Interviewer: The target is a GNAT family acetyltransferase from Propionispira arboris.

Target sequence: MDCDYPKVDKMMNDLHLLHVKGCPEFHKDTEHIYSEQAYIELLQNNQNICLIAEEKNIVVGFCFASIKQIQNACMIEQQIGYIESLYVIPECRKNGFGKELLQYVEKTLAGLDIQYLNLVVWDFNKKAIEFYENMRFVSQRHMYTKKI

Starting minibinder: MSEELKYAEIKVELKDGSIVVIRIPFSVEYQRRAQQQNPGAAEFKYPLLFSLVRVIIYDHYVKAFGEDPSEEEKEKIDRSIREQLDEKYKEVLQ

This is the structural model for those sequences.
């Protein structure tokens, strides 16, 4: 397997740029979300699931997920899966890559007896909201913001 | 010194004699450090890797043969994965 960092780094920047454009109040414009060393550490972390999708040896998408333990006196203590990021290049959307990546994560977590998969989607990102609702995600909570 | 991505290979033979090879990010040095800092850390990664590799192999099986593996075939695949992961983790725990 060749080094995928430059391709993944570009896609992460494209995903981040959407957030900078959609909510500039809270997202700074940065060239790199992860250094190459941080990316390698991300892939090696014992609680991360990191997937890439390729078509004809071209990286077309990725999904980074993590497993987190709920340790709060007021909540049921359990492990929960978390989608940290999911991205497919625009040219390959609607080819099922996003669904396939998500399904691999779901099945892997199910194999560990983890029952819930959570994520956060910003309101400006209507396409992502539609995608996750089509994948049977339901809204759990809302975060409200007010400029003072 | 953990500056390069390292891999381990898991190879599983299917009923038609074909071999599926899965390369996973895995570093003996990283796992040893994680175990020294938190003695249970290596144990958590093992179940995750087992589940992930199993999902990939089962998906490949369905795509290749058009059917789910039988319970006997699942047991054979699972055993092969466990034996190989056990071997990798013996090196970590030394």
């Amino acid at each position: 397997m060749d080094c995928d960092y430059p391709k993944v780094d570009k896609m992460m920047n494209d995903l981040h740029l959407l957030h900078v454009k959609g909510c500039p109040e809270f997202h700074k414009d940065t060239e790199h979300i992860y250094s190459e060393q941080a990316y390698i550490e991300l892939l090696q972390n014992n609680q991360n699931i990191c997937l890439i999708a390729e078509e004809k040896n071209i990286v077309v998408g990725f999904c980074f997920a993590s497993i987190k333990q709920i340790q709060n006196a007021c909540m049921i203590e359990q492990q929960i899966g978390y989608i940290e990021s999911l991205y497919v290049i625009p040219e390959c959307r609607k080819n099922g890559f996003g669904k396939e990546l998500l399904q691999y994560v779901e099945k892997t977590l199910a194999g560990l007896d983890i029952q819930y998969l959570n994520l956060v989607v910003w309101d400006f990102n209507k396409k992502a909201i539609e995608f996750y609702e089509n994948m049977r995600f339901v809204s759990q909570r809302h975060m409200y913001t007010k400029k003072i | 010194m953990s500056e390069e991505l390292k891999y381990a290979e898991i190879k599983v033979e299917l009923k038609d004699g074909s071999i599926v090879v899965i390369r996973i990010p895995f570093s003996v040095e990283y796992q040893r450090r994680a175990q020294q800092q938190n003695p249970g850390a290596a144990e958590f990664k093992y179940p995750l890797l087992f589940s992930l590799v199993r999902v990939i192999i089962y998906d490949h099986y369905v795509k290749a043969f058009g059917e789910d593996p039988s319970e006997e075939e699942k047991e054979k695949i699972d055993r092969s994965i466990r034996e190989q992961l056990d071997e990798k983790y013996k090196e970590v725990l030394q």

Designer: Every structure and outcome here is a computed prediction, plausible but untested by experiment.

Interviewer: What would you expect Y30R+A41S+F44R in the binder to do to binding?

Designer: Probably weaken it. The binder's F44 rests against target N46, Q47, I67 and Q79, while arginine there finds no lasting partner. S41 loses the backbone hydrogen bond to target N46, and R30 bonds to the backbone of target Q44 but leaves N45. I suspect the lost packing outweighs the new bond. The starting design remains the baseline.

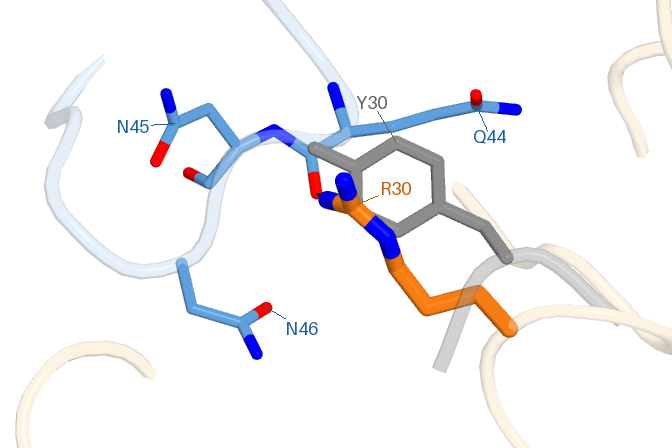
Y30R near target Q44, N45 and N46, with the old side chain gray, the new one orange and target residues blue. Throughout, dashed lines are the polar contacts of just the one model drawn; the text follows the consensus of the predictions, so the two can differ.

Interviewer: Suppose someone swaps in Q31Y+K63Y. Is that an upgrade?

Designer: No, a large predicted downgrade. In the baseline, binder Q31 hydrogen-bonds to target N46, and binder K63 forms a salt bridge with target E100. Tyrosine is bulkier and uncharged, so it may suit neither role, but the model cannot place this variant reliably.

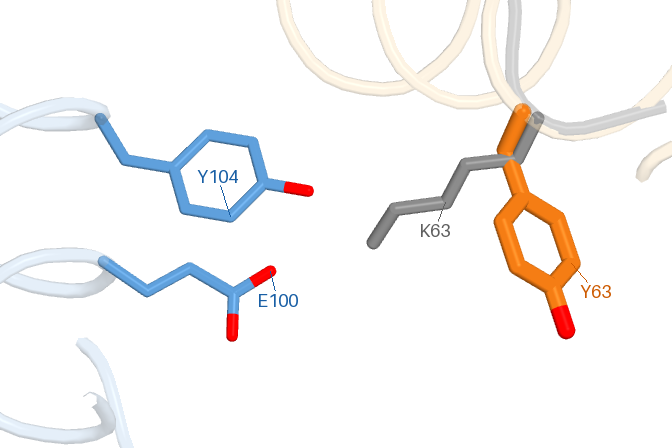
K63Y near target E100 and Y104, with the variant laid onto the baseline pose.

Interviewer: Claim: E3R+R23A binds better than the baseline. Agree or disagree?

Designer: Disagree; it is predicted to bind worse. Binder position 3 keeps its bond to target Q37, which uses the backbone. On the binder's second strand, R23 lies against target M1, which the short alanine only grazes. Binder A41 also loses its bond to target N46. Either loss could contribute.

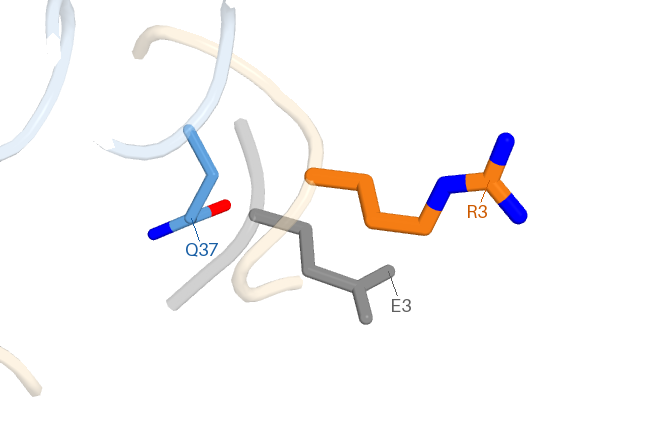
E3R beside target Q37.

Interviewer: What do you expect from R23L+Q31T+L48Q?

Designer: Probably much weaker binding, with no dependable placement. Binder L48, on the second helix, nestles against target Q47, I49 and L112, and a polar amide seems a poor match for those last two. However, the other mutations alter the residues touching target M1 and N46, so the blame is uncertain.

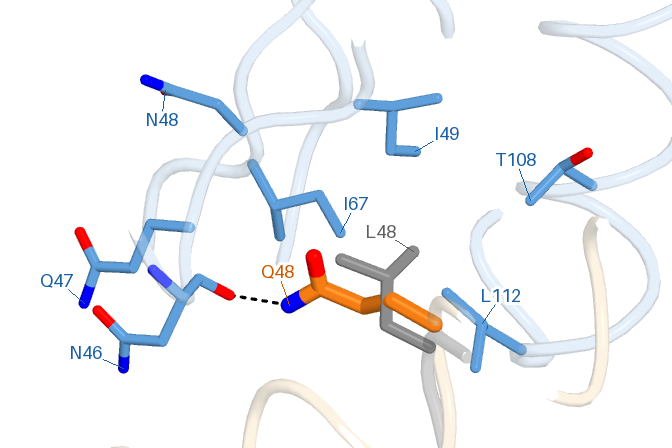
L48Q among target N46, Q47, N48, I49, I67, T108 and L112.

Interviewer: Would A34G+F44V+L48S be an upgrade?

Designer: No, the model predicts a steep downgrade and gives no trustworthy pose. Binder F44 and L48, a helical turn apart, cover target I49, I67 and L112 between them. Shrinking both plausibly exposes that hydrophobic surface. Binder A34 hardly meets target N46, though glycine could loosen the first helix.

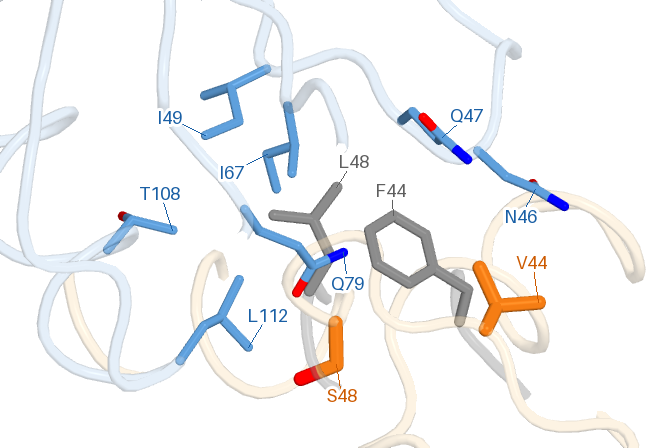
L48S and F44V laid onto the baseline pose, near target N46, Q47, I49, I67, Q79, T108 and L112.

Interviewer: I claim E4T+F44H is the better binder. Do you agree?

Designer: No, it is predicted to be about equal, so the baseline stays. Binder H44 trades phenylalanine's broad packing for a hydrogen bond to target Q47, which may compensate at this partly polar site. Binder position 4 only skims the target with either side chain.

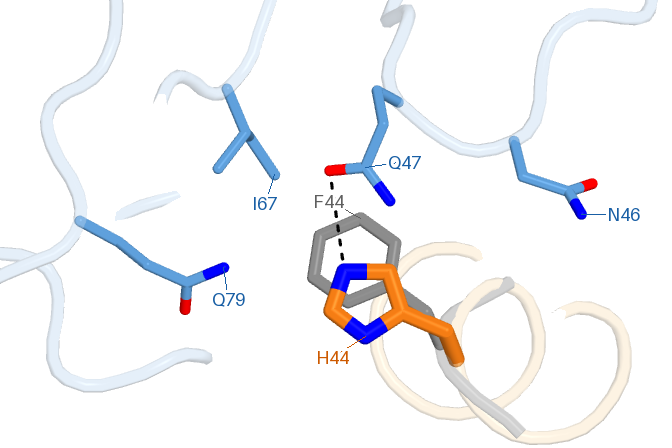
F44H near target N46, Q47, I67 and Q79.

Interviewer: How should L5Y+A34G affect binding?

Designer: It probably weakens it. Binder L5 sits in a loop against I40 and L43 on a target helix. Tyrosine may be too large for that spot, or glycine may unsettle the binder's first helix. The pose is too uncertain to tell.

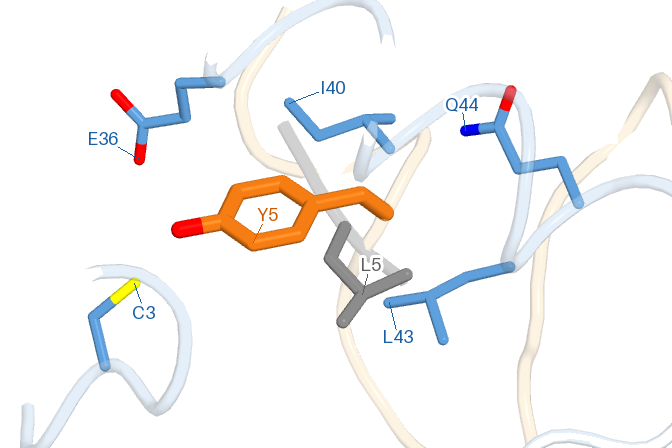
L5Y near target C3, E36, I40, L43 and Q44.

Interviewer: Suppose we use E3S+Y30F+L52H. An upgrade?

Designer: No, a predicted downgrade, which the contacts don't explain. Binder S3 keeps the backbone bond to target Q37, and F30 still lies against target Q44 and N45. Binder H52 brushes target L51 and T108 as lightly as leucine does.

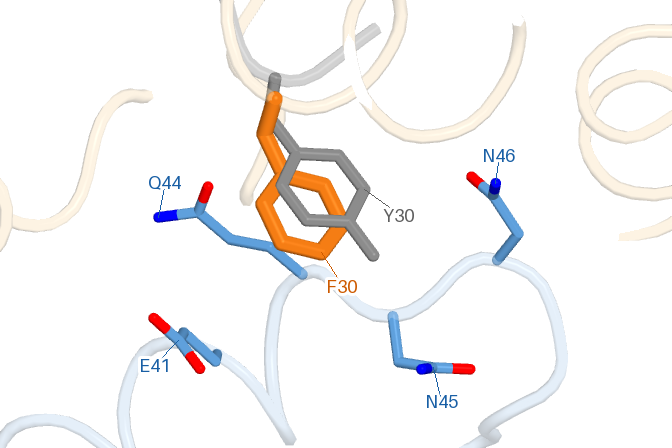
Y30F near target E41, Q44, N45 and N46.

Interviewer: Claim: F44T+D59Y beats the baseline. Agree or disagree?

Designer: Disagree; the prediction is worse. Binder D59 hydrogen-bonds to target Y104 but sits near the like charge of target E100. Tyrosine removes that repulsion, bonds to E100 and still leans on Y104. However, the small T44 scarcely reaches target N46 and Q47 and leaves I67 and Q79. That loss may mask any benefit at position 59.

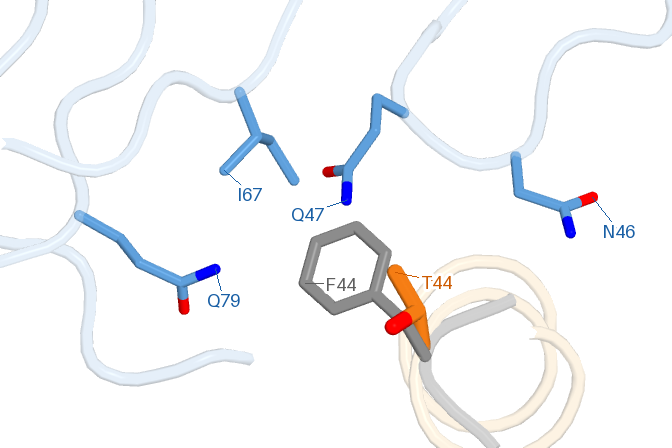
F44T near target N46, Q47, I67 and Q79.

Interviewer: What would R23L+L48A do to binding, if anything?

Designer: Probably weaken it, and the model settles on no clear pose. Alanine is nonpolar but likely too short to fill L48's place against target I49 and L112. R23L, beside target M1, also appears in the L48Q variant, so it could contribute in both cases.

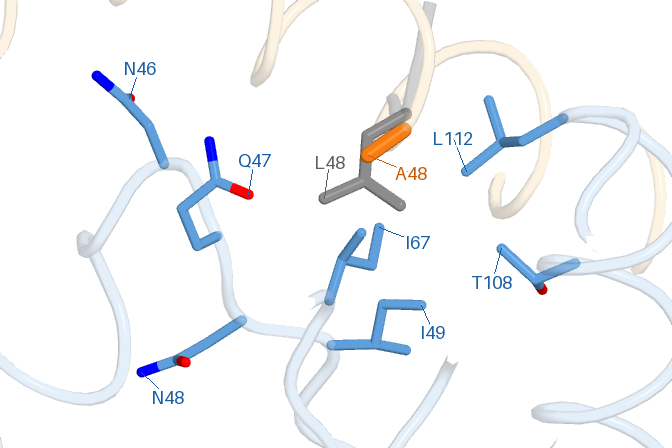
L48A among target N46, Q47, N48, I49, I67, T108 and L112.

Interviewer: Would swapping in K45R+H60Q be an upgrade?

Designer: Yes, a predicted upgrade, and it becomes the baseline. Binder K45 hydrogen-bonds to the backbone of target N45. Arginine reaches the backbones of target N45, N46 and N48, while still resting on N46. Its guanidinium group can donate hydrogen bonds in several directions, which suits exposed backbone carbonyls. Binder Q60 adds only a faint touch on target Y104, so arginine is the likelier cause, though it isn't tested alone.

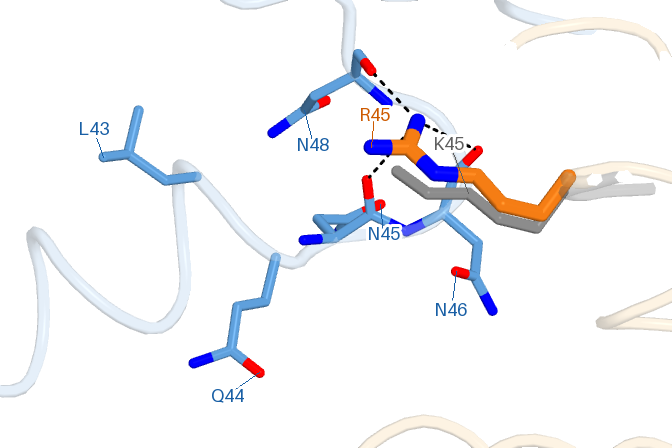
K45R near target L43, Q44, N45, N46 and N48.

Interviewer: Claim: L5F+R23K improves on that baseline. Agree?

Designer: Disagree; it is expected to bind worse. Binder F5 gives up leucine's packing on target I40 and L43 and only grazes Q44. K23 loses what is by now a light contact with target M1. Together with the L5Y variant, this suggests that leucine fits there better than an aromatic ring.

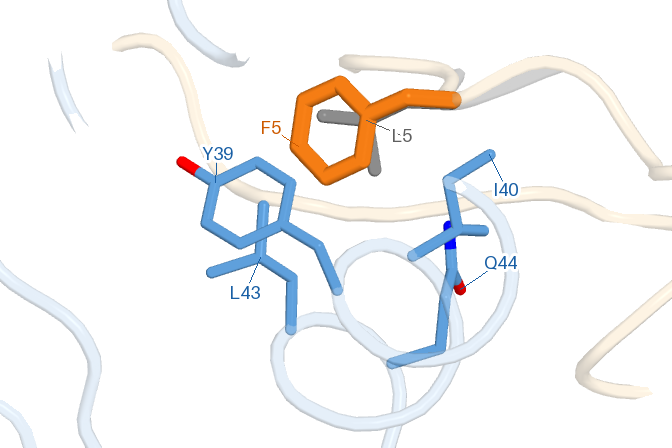
L5F near target Y39, I40, L43 and Q44.

Interviewer: What do you expect L48E+L52F+I56V to do?

Designer: Probably weaken binding greatly, with no reliable placement. These residues line one face of the binder's second helix. In the baseline, L48 meets target I49, I67 and L112; L52 meets target I49, L51 and T108; and I56 meets target Y104. Burying a charge there is likely costly, and resizing its neighbors may add to the mismatch.

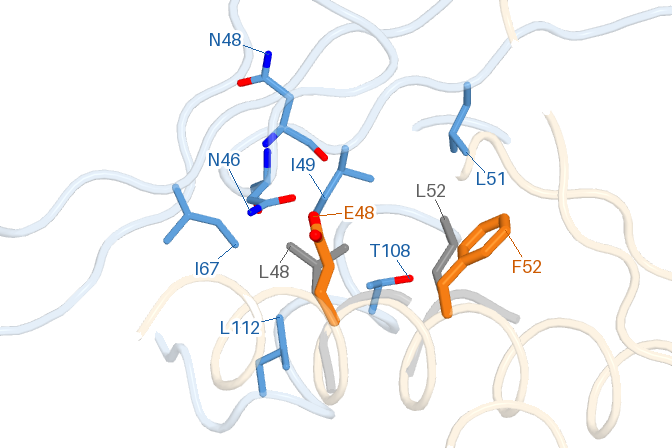
L48E and L52F near target N46, N48, I49, L51, I67, T108 and L112.

Interviewer: Suppose someone tries Y30H+L93N. Does that upgrade it?

Designer: No, it is a large predicted downgrade, and the pose becomes uncertain. Binder Y30 rests on target Q44, while binder L93, near the chain's end, has no lasting target contact. Those contacts hardly explain such a drop. An effect on the binder's own fold is possible.

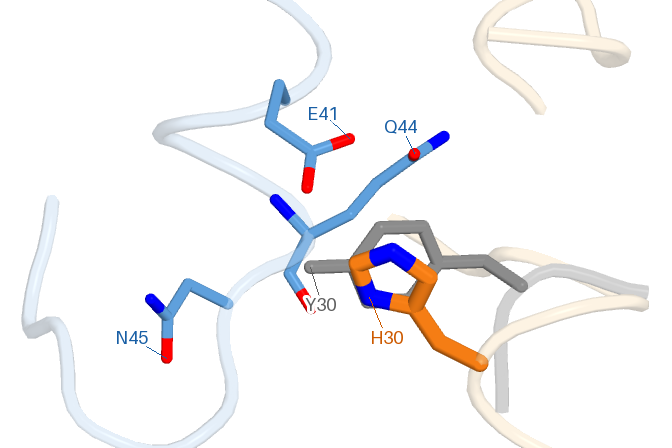
Y30H near target E41, Q44 and N45.

Interviewer: Claim: L5S+F44Q+S51N is a better binder. Agree or disagree?

Designer: Disagree; it is modelled as far worse. Binder S5 and Q44 lose the packing their predecessors make. Binder S51 hydrogen-bonds to the backbone of target T108, whereas the larger asparagine stays against T108 and L112 without that bond. The binder shifts, and its Q31 and R45 lose bonds to the target's N45–N46 loop. Removing several anchors at once probably lets it slide.

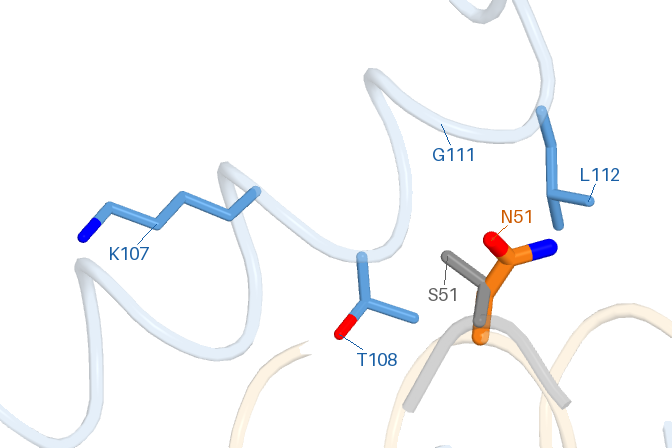
S51N near target K107, T108, G111 and L112.

Interviewer: What would you expect from M1H+S2K+P47R?

Designer: Probably stronger binding, and it becomes the baseline. Binder P47 only brushes target L112, but arginine lies against it, presumably using its long hydrocarbon stem. Replacing proline may also steady the second helix. Binder S51 regains packing on target G111, although F44 loses it on target N46. Binder H1 and K2 merely skim target Q37, so P47R looks the likeliest contributor, without being isolated.

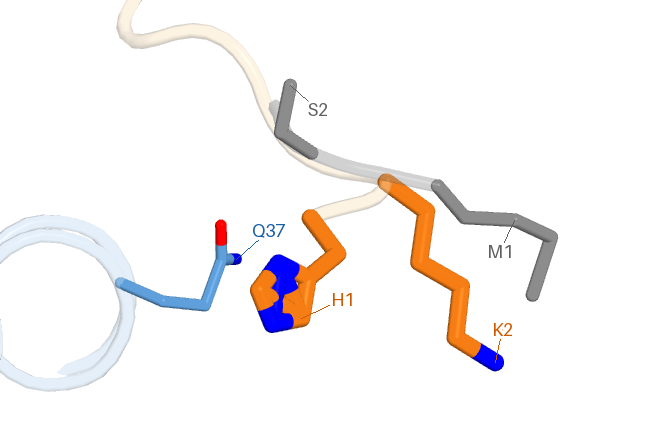
M1H and S2K near target Q37.

Interviewer: Would E3S+R23V+D59G be an upgrade?

Designer: No, a predicted downgrade. In this baseline, binder R23 forms a salt bridge with target D2, which valine cannot make. G59 removes the repulsion with target E100, but also the hydrogen bond and packing with target Y104, and glycine tends to destabilize helices. New bonds from binder S3 to target Q37, and from nearby residues, apparently fail to compensate.

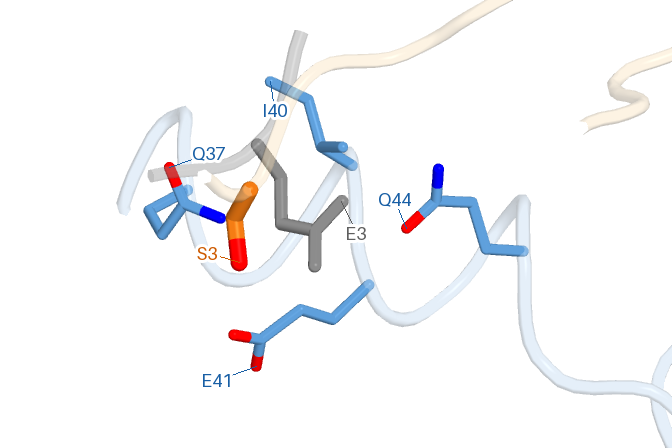
E3S near target Q37, I40, E41 and Q44.

Interviewer: Which design comes out best overall?

Designer: The one carrying K45R+H60Q and M1H+S2K+P47R. It is predicted to bind far better than the start, with a confidently modelled interface.

Final sequence: HKEELKYAEIKVELKDGSIVVIRIPFSVEYQRRAQQQNPGAAEFRYRLLFSLVRVIIYDQYVKAFGEDPSEEEKEKIDRSIREQLDEKYKEVLQ

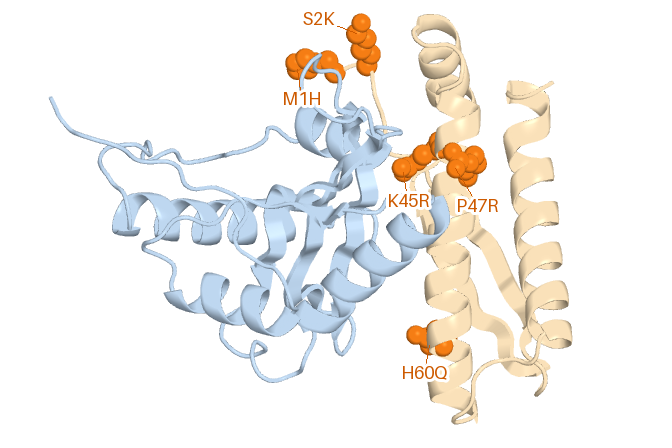
The final complex, with the target pale blue, the binder pale orange and side chains that differ from the start as orange spheres.

Interviewer: What does this target want from a binder?

Designer: The predictions favor a helix with a hydrophobic face. Binder L48 and L52 cover target I49, L51 and L112, and V55 meets target Y104 and K107. Position 44 seems to want a ring, with phenylalanine reaching target I67 and histidine apparently tolerated. The small S51 bonds to the backbone of target T108, and a separate loop sets L5 on target I40 and L43.

Around that core, they favor arginine at binder 45 for the target backbone at N45 and N48, and at 47 to lie on target L112. The binder also keeps Y30 against target Q44, Q31 bonded to target N46, D59 bonded to target Y104, and salt bridges from R23 to target D2 and K63 to target E100.

They disfavor small, polar or charged replacements at binder 48, non-aromatic ones at 44, aromatic rings or serine at 5, and giving up R23. Every variant combines mutations, so each of these preferences is an inference.